Scientist: The target is a TPR repeat-containing protein from Brachyspira: MNNSIDNIKDMFHQADKLFQNKNYSEAKDIYLSILDISKDKYDNIKCFAQIAECSFHKKDFDNTLLYYNKSFDLEAIPDNILRLINICFTLKHFDLTLHYIKLLIETIKKLEHQYNNSSVFLPYYEEAVSFLRILSDNLGNNEAKDYLEKIEK

The starting binder is a nanobody: QGQLVESGGGLVQPGGSLRLSCADAGDNFSYSLIAWYRQAPGKERELVARIFSFGLTSYADFVKGRFTISRDNAKSTLYLQMNSLKPEDTAMYYCARLLLWPDEPPPFYWGQGTRVTVSA

Structure prediction before any mutation:
Amino acid sequence: MNNSIDNIKDMFHQADKLFQNKNYSEAKDIYLSILDISKDKYDNIKCFAQIAECSFHKKDFDNTLLYYNKSFDLEAIPDNILRLINICFTLKHFDLTLHYIKLLIETIKKLEHQYNNSSVFLPYYEEAVSFLRILSDNLGNNEAKDYLEKIEK
Amino acid sequence: QGQLVESGGGLVQPGGSLRLSCADAGDNFSYSLIAWYRQAPGKERELVARIFSFGLTSYADFVKGRFTISRDNAKSTLYLQMNSLKPEDTAMYYCARLLLWPDEPPPFYWGQGTRVTVSA
């Protein structure tokens, strides 16, 4: 147990430290190496999300979107969806912002059903609604307004 | 799972300051939503502040402007800087880690808490 599992954990630790120190190209290289050797779905979800973040910090929005979507193709994690909502909103990609708001709310509904628990996901729902209100009320987006009325009744 | 340890609580006069810390020995600190909650005697536990993995923060209305949440992912530590403390801030303060990965135990893991007492 001390070689492959400990090796991947050590690789994540090293890559995460590089990322925190803003060494994004070096961090990305290690995340790519983890993808090459790990067969764990959640390792791969993390690596794709972190590669997307490296791309974001290098101002490469095309690869930001590409790698977040690769992560979501494995499994959409609410924290990762919300992060991409924040990125899209900050870059004023409002159609994409609304798209990922809808994905987040649908993902929350699935997880609430799966775990038979709604209160745990409330933080993500609240943030999604906050962005949706801005799109609806401050930016005049009619699709966002209609969607907000639908989910709030 | 039993890996959250709060510290920094104590007795303080109104108007004073405290800095709470929460150490998390878990593997996924950098990828998790983390929050501070509090529970005053005779009241239900309530959200104080939360910080998402990417640094977005939000605060309950009653504490906004006086408290600042922050995280240090390298040290796996969450902080709450509490300024301008009031007697009504007297409570047990808990950190919570929200594990939103589908194959991990749902979802809400609490520390044991640290006591804050604000008295004249």
């Amino acid at each position: 147990m001390n070689n492959s599992i400990d090796n991947i954990k050590d690789m994540f630790h090293q890559a995460d430290k590089l990322f925190q120190n803003k060494n994004y190209s070096e961090a990305k290289d290690i995340y790519l190496s983890i993808l090459d050797i790990s067969k764990d779905k959640y390792d791969n979800i993390k690596c794709f999300a972190q590669i997307a973040e490296c791309s974001f910090h290098k101002k490469d929005f095309d690869n930001t979107l590409l790698y977040y979507n690769k992560s979501f193709d494995l499994e959409a994690i609410p924290d990762n969806i919300l992060r991409l909502i924040n990125i899209c909103f900050t870059l004023k990609h409002f159609d994409l912002t609304l798209h990922y708001i809808k994905l987040l709310i649908e993902t929350i509904k699935k997880l609430e059903h799966q775990y038979n628990n709604s209160s745990v996901f409330l933080p993500y729902y609240e943030e999604a609604v906050s962005f949706l209100r801005i799109l609806s009320d401050n930016l005049g987006n009619n699709e966002a307004k209609d969607y907000l009325e639908k989910i709030e009744k | 799972q039993g890996q959250l340890v709060e510290s920094g609580g104590g007795l303080v006069q109104p108007g004073g300051s405290l800095r709470l810390s929460c150490a998390d020995a878990g593997d996924n600190f950098s990828y998790s939503l983390i929050a501070w909650y509090r529970q005053a005697p005779g009241k239900e536990r309530e959200l104080v502040a939360r910080i998402f993995s990417f640094g977005l923060t939000s605060y309950a209305d009653f504490v906004k402007g006086r408290f600042t949440i922050s995280r240090d992912n390298a040290k796996s530590t969450l902080y709450l800087q509490m300024n301008s403390l009031k007697p009504e801030d007297t409570a047990m303060y808990y950190c919570a880690r929200l594990l939103l990965w589908p194959d991990e135990p749902p979802p809400f893991y609490w520390g044991q808490g640290t006591r804050v007492t604000v008295s004249a």

Where does it sit?

Colleague: On a mostly helical surface. All structures and binding outcomes here are computed predictions, not measurements. Numbering runs sequentially along each chain, without an antibody scheme.

In the binder's CDR2, R50 forms salt bridges with target E126 and E127, while F52 and F54 flank target L82. CDR1 sets L33 against target P123 and Y124. In CDR3, L100 meets target F121, and W101 lies against target Y42, K46 and I77.

Scientist: How do the binder substitutions R50E and F54I look together?

Colleague: Poor; predicted binding deteriorates sharply, and no reliable pose emerges. Glutamate probably repels target E126 and E127, and isoleucine removes the ring lying on target L82, R83 and N86, but their effects can't be separated.

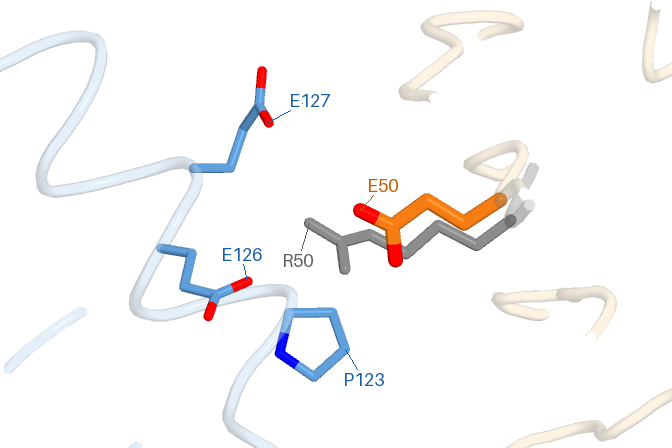
Binder R50E near target P123, E126 and E127, with the old side chain gray, the new one orange and target residues blue. In every panel, a dashed line is a polar contact in that particular model; some don't hold up in repeat predictions, and the text doesn't count them.

Scientist: Would P107Y strengthen the grip?

Colleague: Yes, greatly, in the prediction, and this becomes the working design. The CDR3 proline only grazes target V120, and tyrosine makes no lasting contact, so local contacts don't explain it. The effect may be indirect: binder S58 gains a hydrogen bond to target E127, while P102 and D103 reach target I45 and K41, respectively.

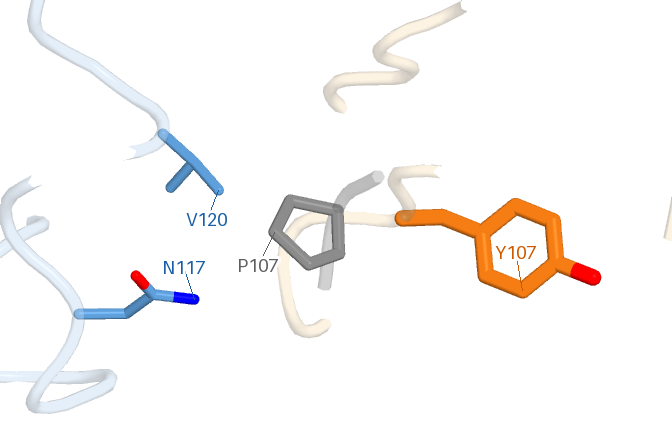
P107Y beside target N117 and V120.

Scientist: If F54N were made, would binding suffer?

Colleague: Yes, modelled binding suffers badly. The pose shifts, and asparagine sits by target F131 and I134, hydrogen-bonding to S130. Binder F52 also leaves target L82 and P123, suggesting that the ring at 54 helps hold CDR2 in place.

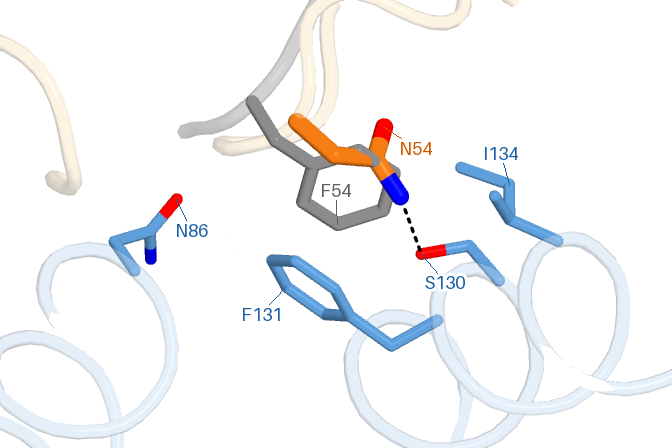
F54N, with the old binder laid onto the new pose, near target N86, S130, F131 and I134.

Scientist: Is P102G a gain or a loss?

Colleague: A predicted gain, and it is carried forward. This CDR3 position trades packing on target Y42, I45, E75 and I77 for a backbone hydrogen bond to Y42. Binder D103 loses its salt bridge to target K41, but N28 and W101 engage target K46. A freer backbone may let the loop resettle.

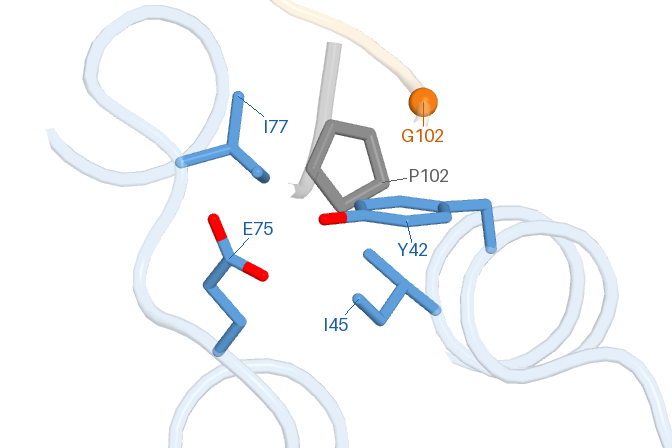
P102G among target Y42, I45, E75 and I77.

Scientist: How does L33F with F52I look?

Colleague: Much worse for computed binding, with no dependable pose. Both original side chains cover target P123 and Y124, and F52 also reaches target L82 and E127. The replacements remain hydrophobic, so shape probably matters, though either could be responsible.

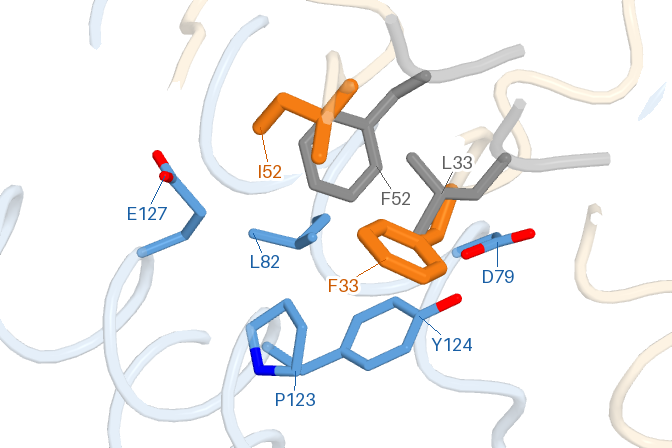
L33F and F52I near target L82, P123, Y124 and E127.

Scientist: Would P106L tighten the hold?

Colleague: No, it weakens the predicted hold. This CDR3 proline nestles against target Y115, V120 and F121. Leucine loses the V120 contact, and binder P105 comes off target Y115. Proline's rigid ring may keep this stretch seated.

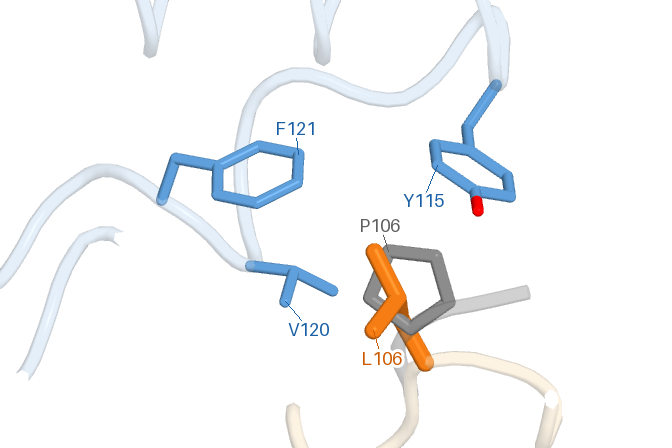
P106L against target Y115, V120 and F121.

Scientist: With L56F and L100I, would binding suffer?

Colleague: Yes, a large loss is expected. In CDR2, residue 56 extends its contacts from target E127 to L82, N86 and F131, while binder F54 loses target N86, perhaps through crowding. Isoleucine at 100 keeps target P78 and Y124 but loses F121. The trial isolates neither substitution.

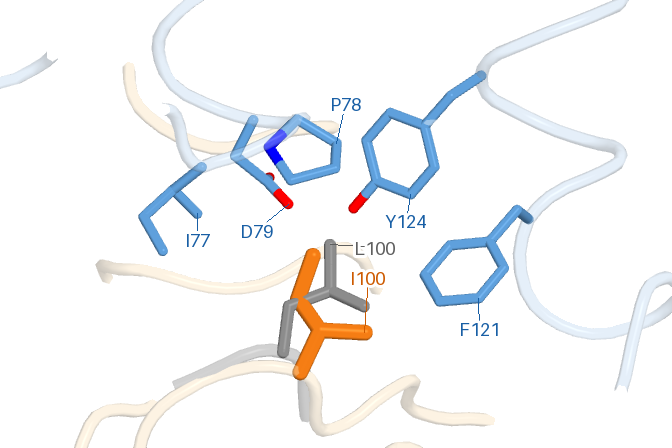
L100I near target P78, F121 and Y124.

Scientist: Which way does R50V go?

Colleague: Toward a large predicted loss. Valine still touches target P123 but cannot form salt bridges with E126 and E127. Packing alone apparently can't replace the positive charge.

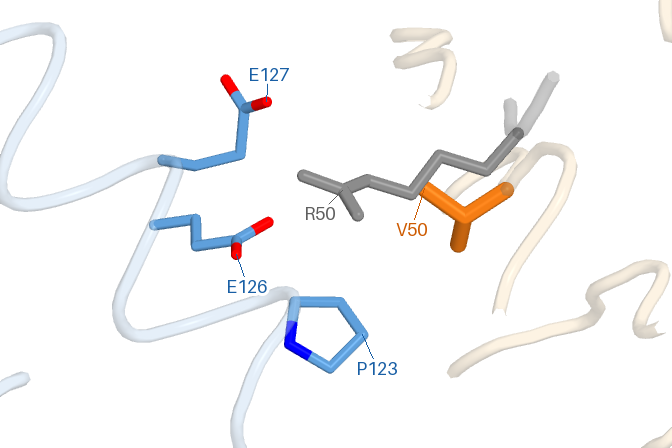
R50V facing target P123, E126 and E127.

Scientist: How does F54Y look for binding?

Colleague: Unremarkable; computed binding is about unchanged, so F54 stays. Tyrosine keeps target R83 and exchanges L82 and N86 for packing on E53 and a hydrogen bond to Q50. Given the asparagine result, an aromatic ring seems to be what counts.

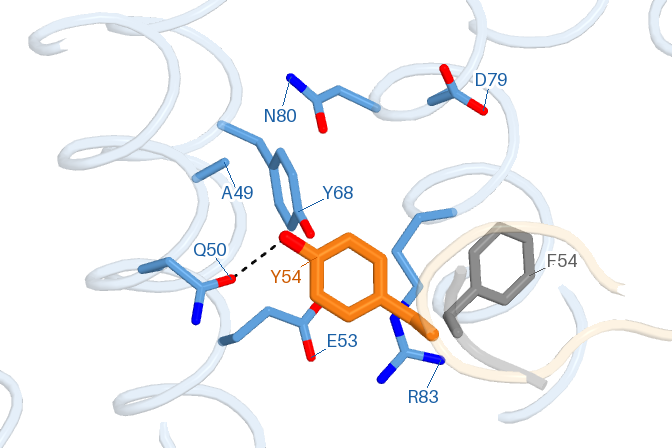
F54Y near target Q50, E53 and R83.

Scientist: Would G102H with P106I strengthen the grip?

Colleague: No, the modelled grip is far weaker. Histidine only brushes target Y42, without glycine's backbone hydrogen bond. Isoleucine loses target V120, as leucine does, but the blame can't be apportioned.

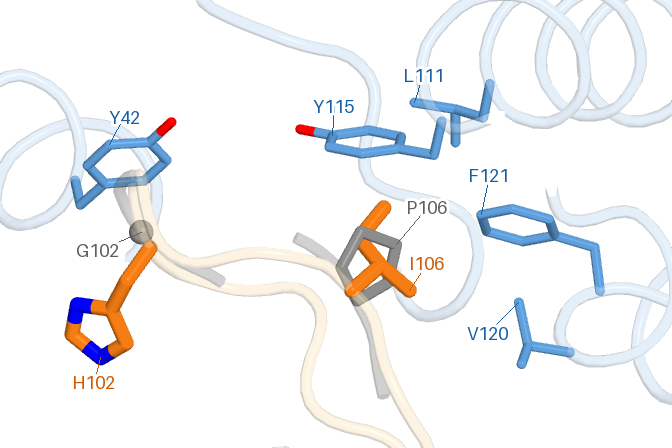
G102H and P106I with target Y42, Y115, V120 and F121.

Scientist: If S58N were made, would binding suffer?

Colleague: No, it is predicted to hold steady. Asparagine hydrogen-bonds to target E127, as this CDR2 serine does. The working design keeps serine.

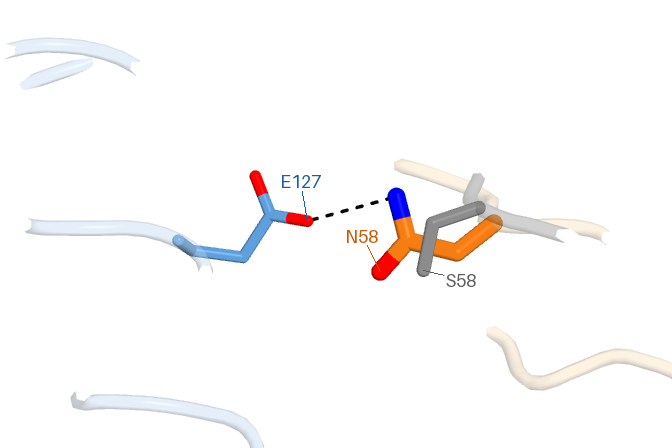
S58N beside target E127.

Scientist: Are L33V and P106A together a gain or a loss?

Colleague: A heavy loss, by prediction. The shorter valine keeps target Y124 but misses P123, and alanine gives up target V120. Binder S58 and W101 also lose target E127 and K46, respectively. Thinner packing at either substituted position could be the cause.

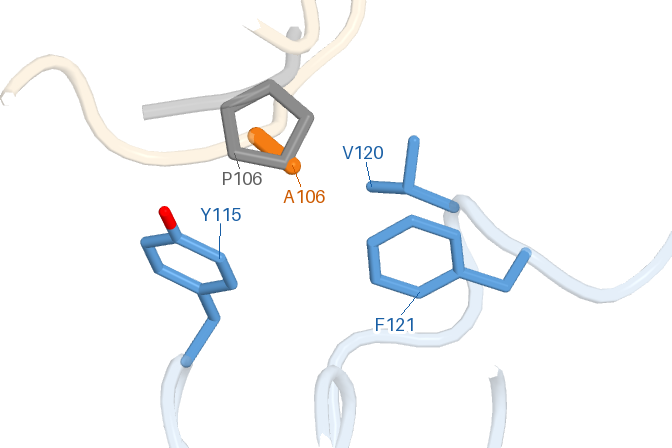
P106A against target Y115, V120 and F121.

Scientist: How does S53Y look?

Colleague: Poor; expected binding falls steeply. The CDR2 serine hydrogen-bonds to target D79. Tyrosine instead leans on that aspartate and bonds to target N80, while binder F54 loses target N86. Its bulk may disturb the neighbouring ring.

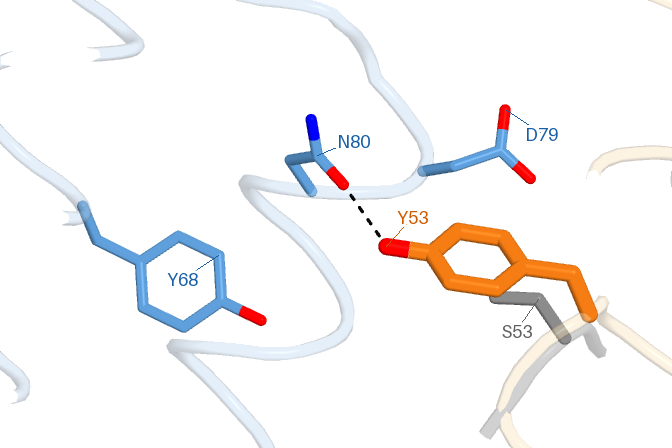
S53Y near target Y68, D79 and N80.

Scientist: Would S58G strengthen binding?

Colleague: No, predicted binding stays roughly level, and serine remains. Glycine drops the hydrogen bond to target E127, which therefore seems dispensable. Binder R50 gains packing on that glutamate, and S53 loses its bond to target D79, hinting that S53Y costs more than a hydrogen bond.

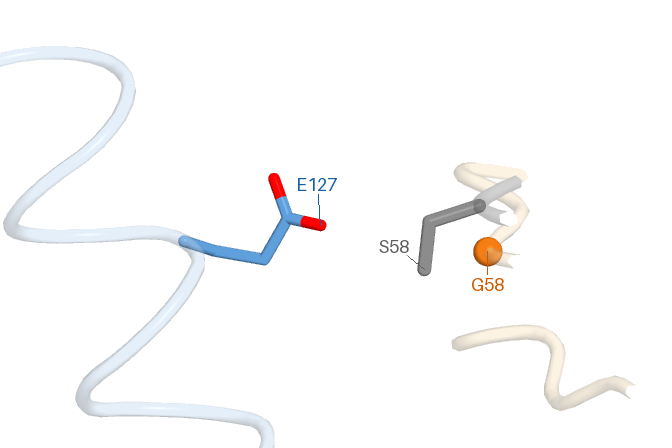
S58G beside target E127.

Scientist: If G102F and E104D were made, would binding suffer?

Colleague: No, computed binding actually improves, and both join the working design. At CDR3 position 104, glutamate hardly reaches target Y115, whereas the shorter aspartate rests against it and forms a hydrogen bond. Phenylalanine gives up the backbone bond to target Y42 and only skims K46. Binder L56 also gains target L82 and F131. Aspartate offers the clearer explanation, but neither substitution is tried alone.

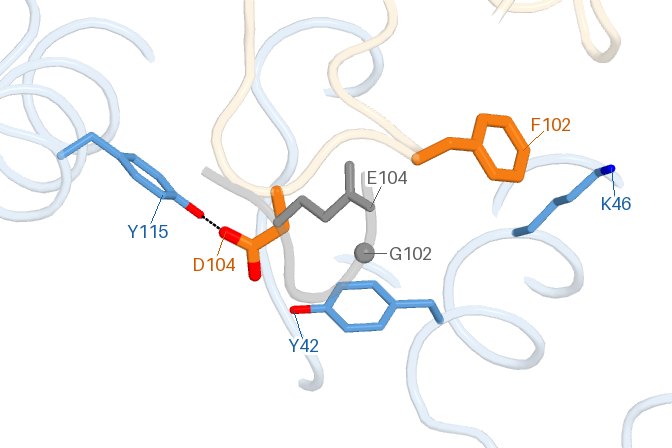
G102F and E104D with target Y42, K46 and Y115.

Scientist: Is R50N a gain or a loss?

Colleague: A large modelled loss. Asparagine forfeits the salt bridges to target E126 and E127 and scarcely meets P123. Polarity without charge appears insufficient.

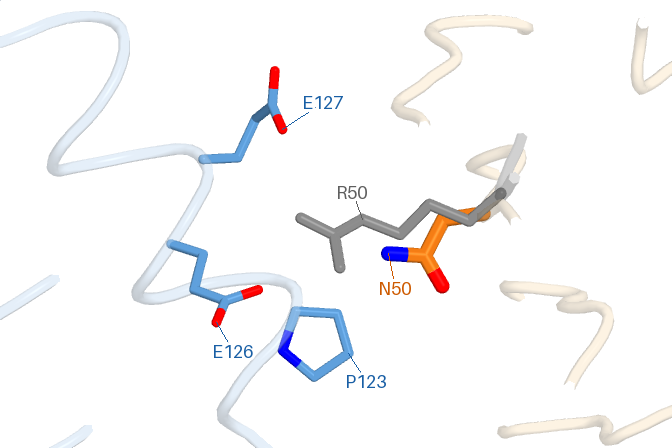
R50N facing target P123, E126 and E127.

Scientist: How does P105L look?

Colleague: Poor; predicted binding declines. Leucine rests on target Y115 as proline does, but binder D104 loses its hydrogen bond there, and W101 leaves target I45 and A49. Proline probably shapes CDR3 for its neighbours.

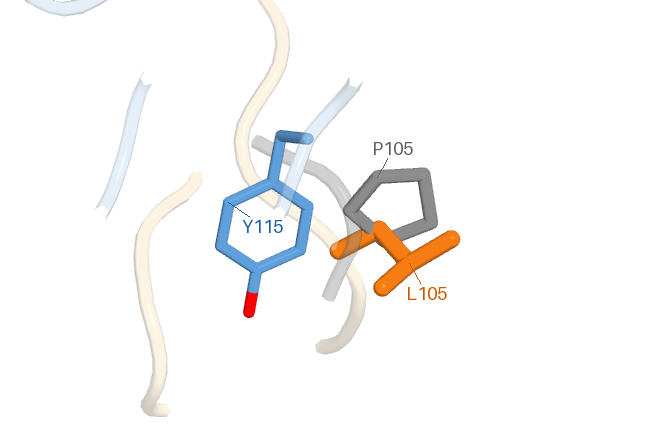
P105L against target Y115.

Scientist: Would F54M with P106M improve the grip?

Colleague: No, the computed grip weakens drastically, leaving no trustworthy pose. Flexible chains replace the aromatic ring on target L82, R83 and N86 and the proline on target Y115, V120 and F121. Either change, or both, could matter.

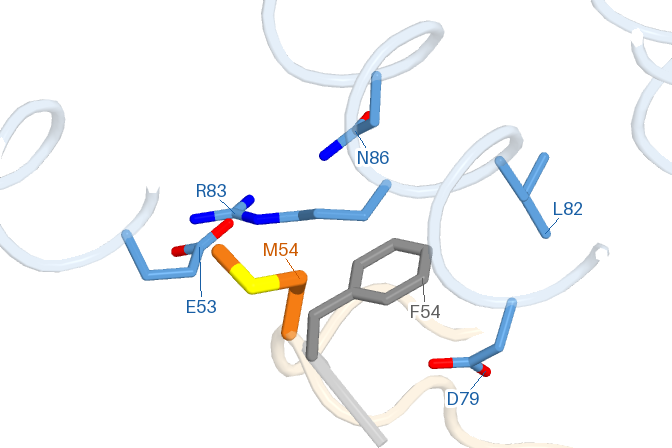
F54M, with the variant laid onto the earlier design's pose, near target L82, R83 and N86.

Scientist: Which design ranks best overall?

Colleague: The one carrying P102F, E104D and P107Y relative to the start. Its predicted binding is far better, and its interface is confidently modelled. Its sequence is: QGQLVESGGGLVQPGGSLRLSCADAGDNFSYSLIAWYRQAPGKERELVARIFSFGLTSYADFVKGRFTISRDNAKSTLYLQMNSLKPEDTAMYYCARLLLWFDDPPYFYWGQGTRVTVSA

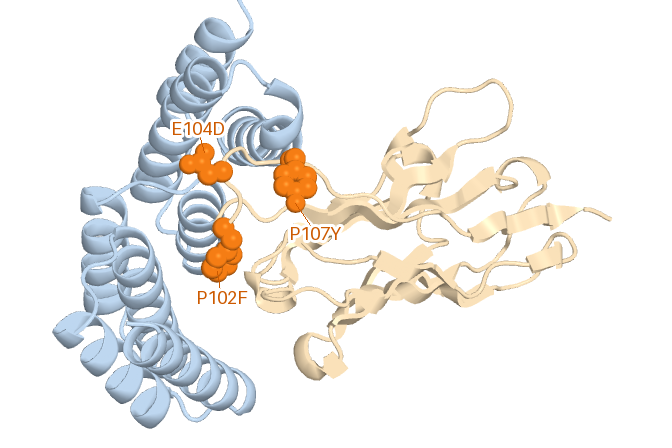
The final complex, with the target pale blue, the binder pale orange and side chains differing from the start as orange spheres.

Scientist: So what does this target want from a binder?

Colleague: The predictions favor arginine at binder position 50, opposite target E126 and E127, and an aromatic ring at 54 against target R83. Beside that ring, they prefer a small serine at 53 to tyrosine. In CDR3, they favor prolines at 105 and 106 on the patch formed by target Y115, V120 and F121, plus tyrosine at 107, whose benefit seems indirect. At 102, glycine beats proline, and phenylalanine paired with aspartate at 104 does better still.

Binder L33, F52, L56 and L100 supply hydrophobic packing that looks worth keeping, though that evidence comes only from paired substitutions. Y31 and W101 also line the interface but are never varied, while position 58 tolerates asparagine or glycine. The predictions argue against removing the charge at 50 or the ring at 54, crowding 53, or replacing the prolines at 105 and 106.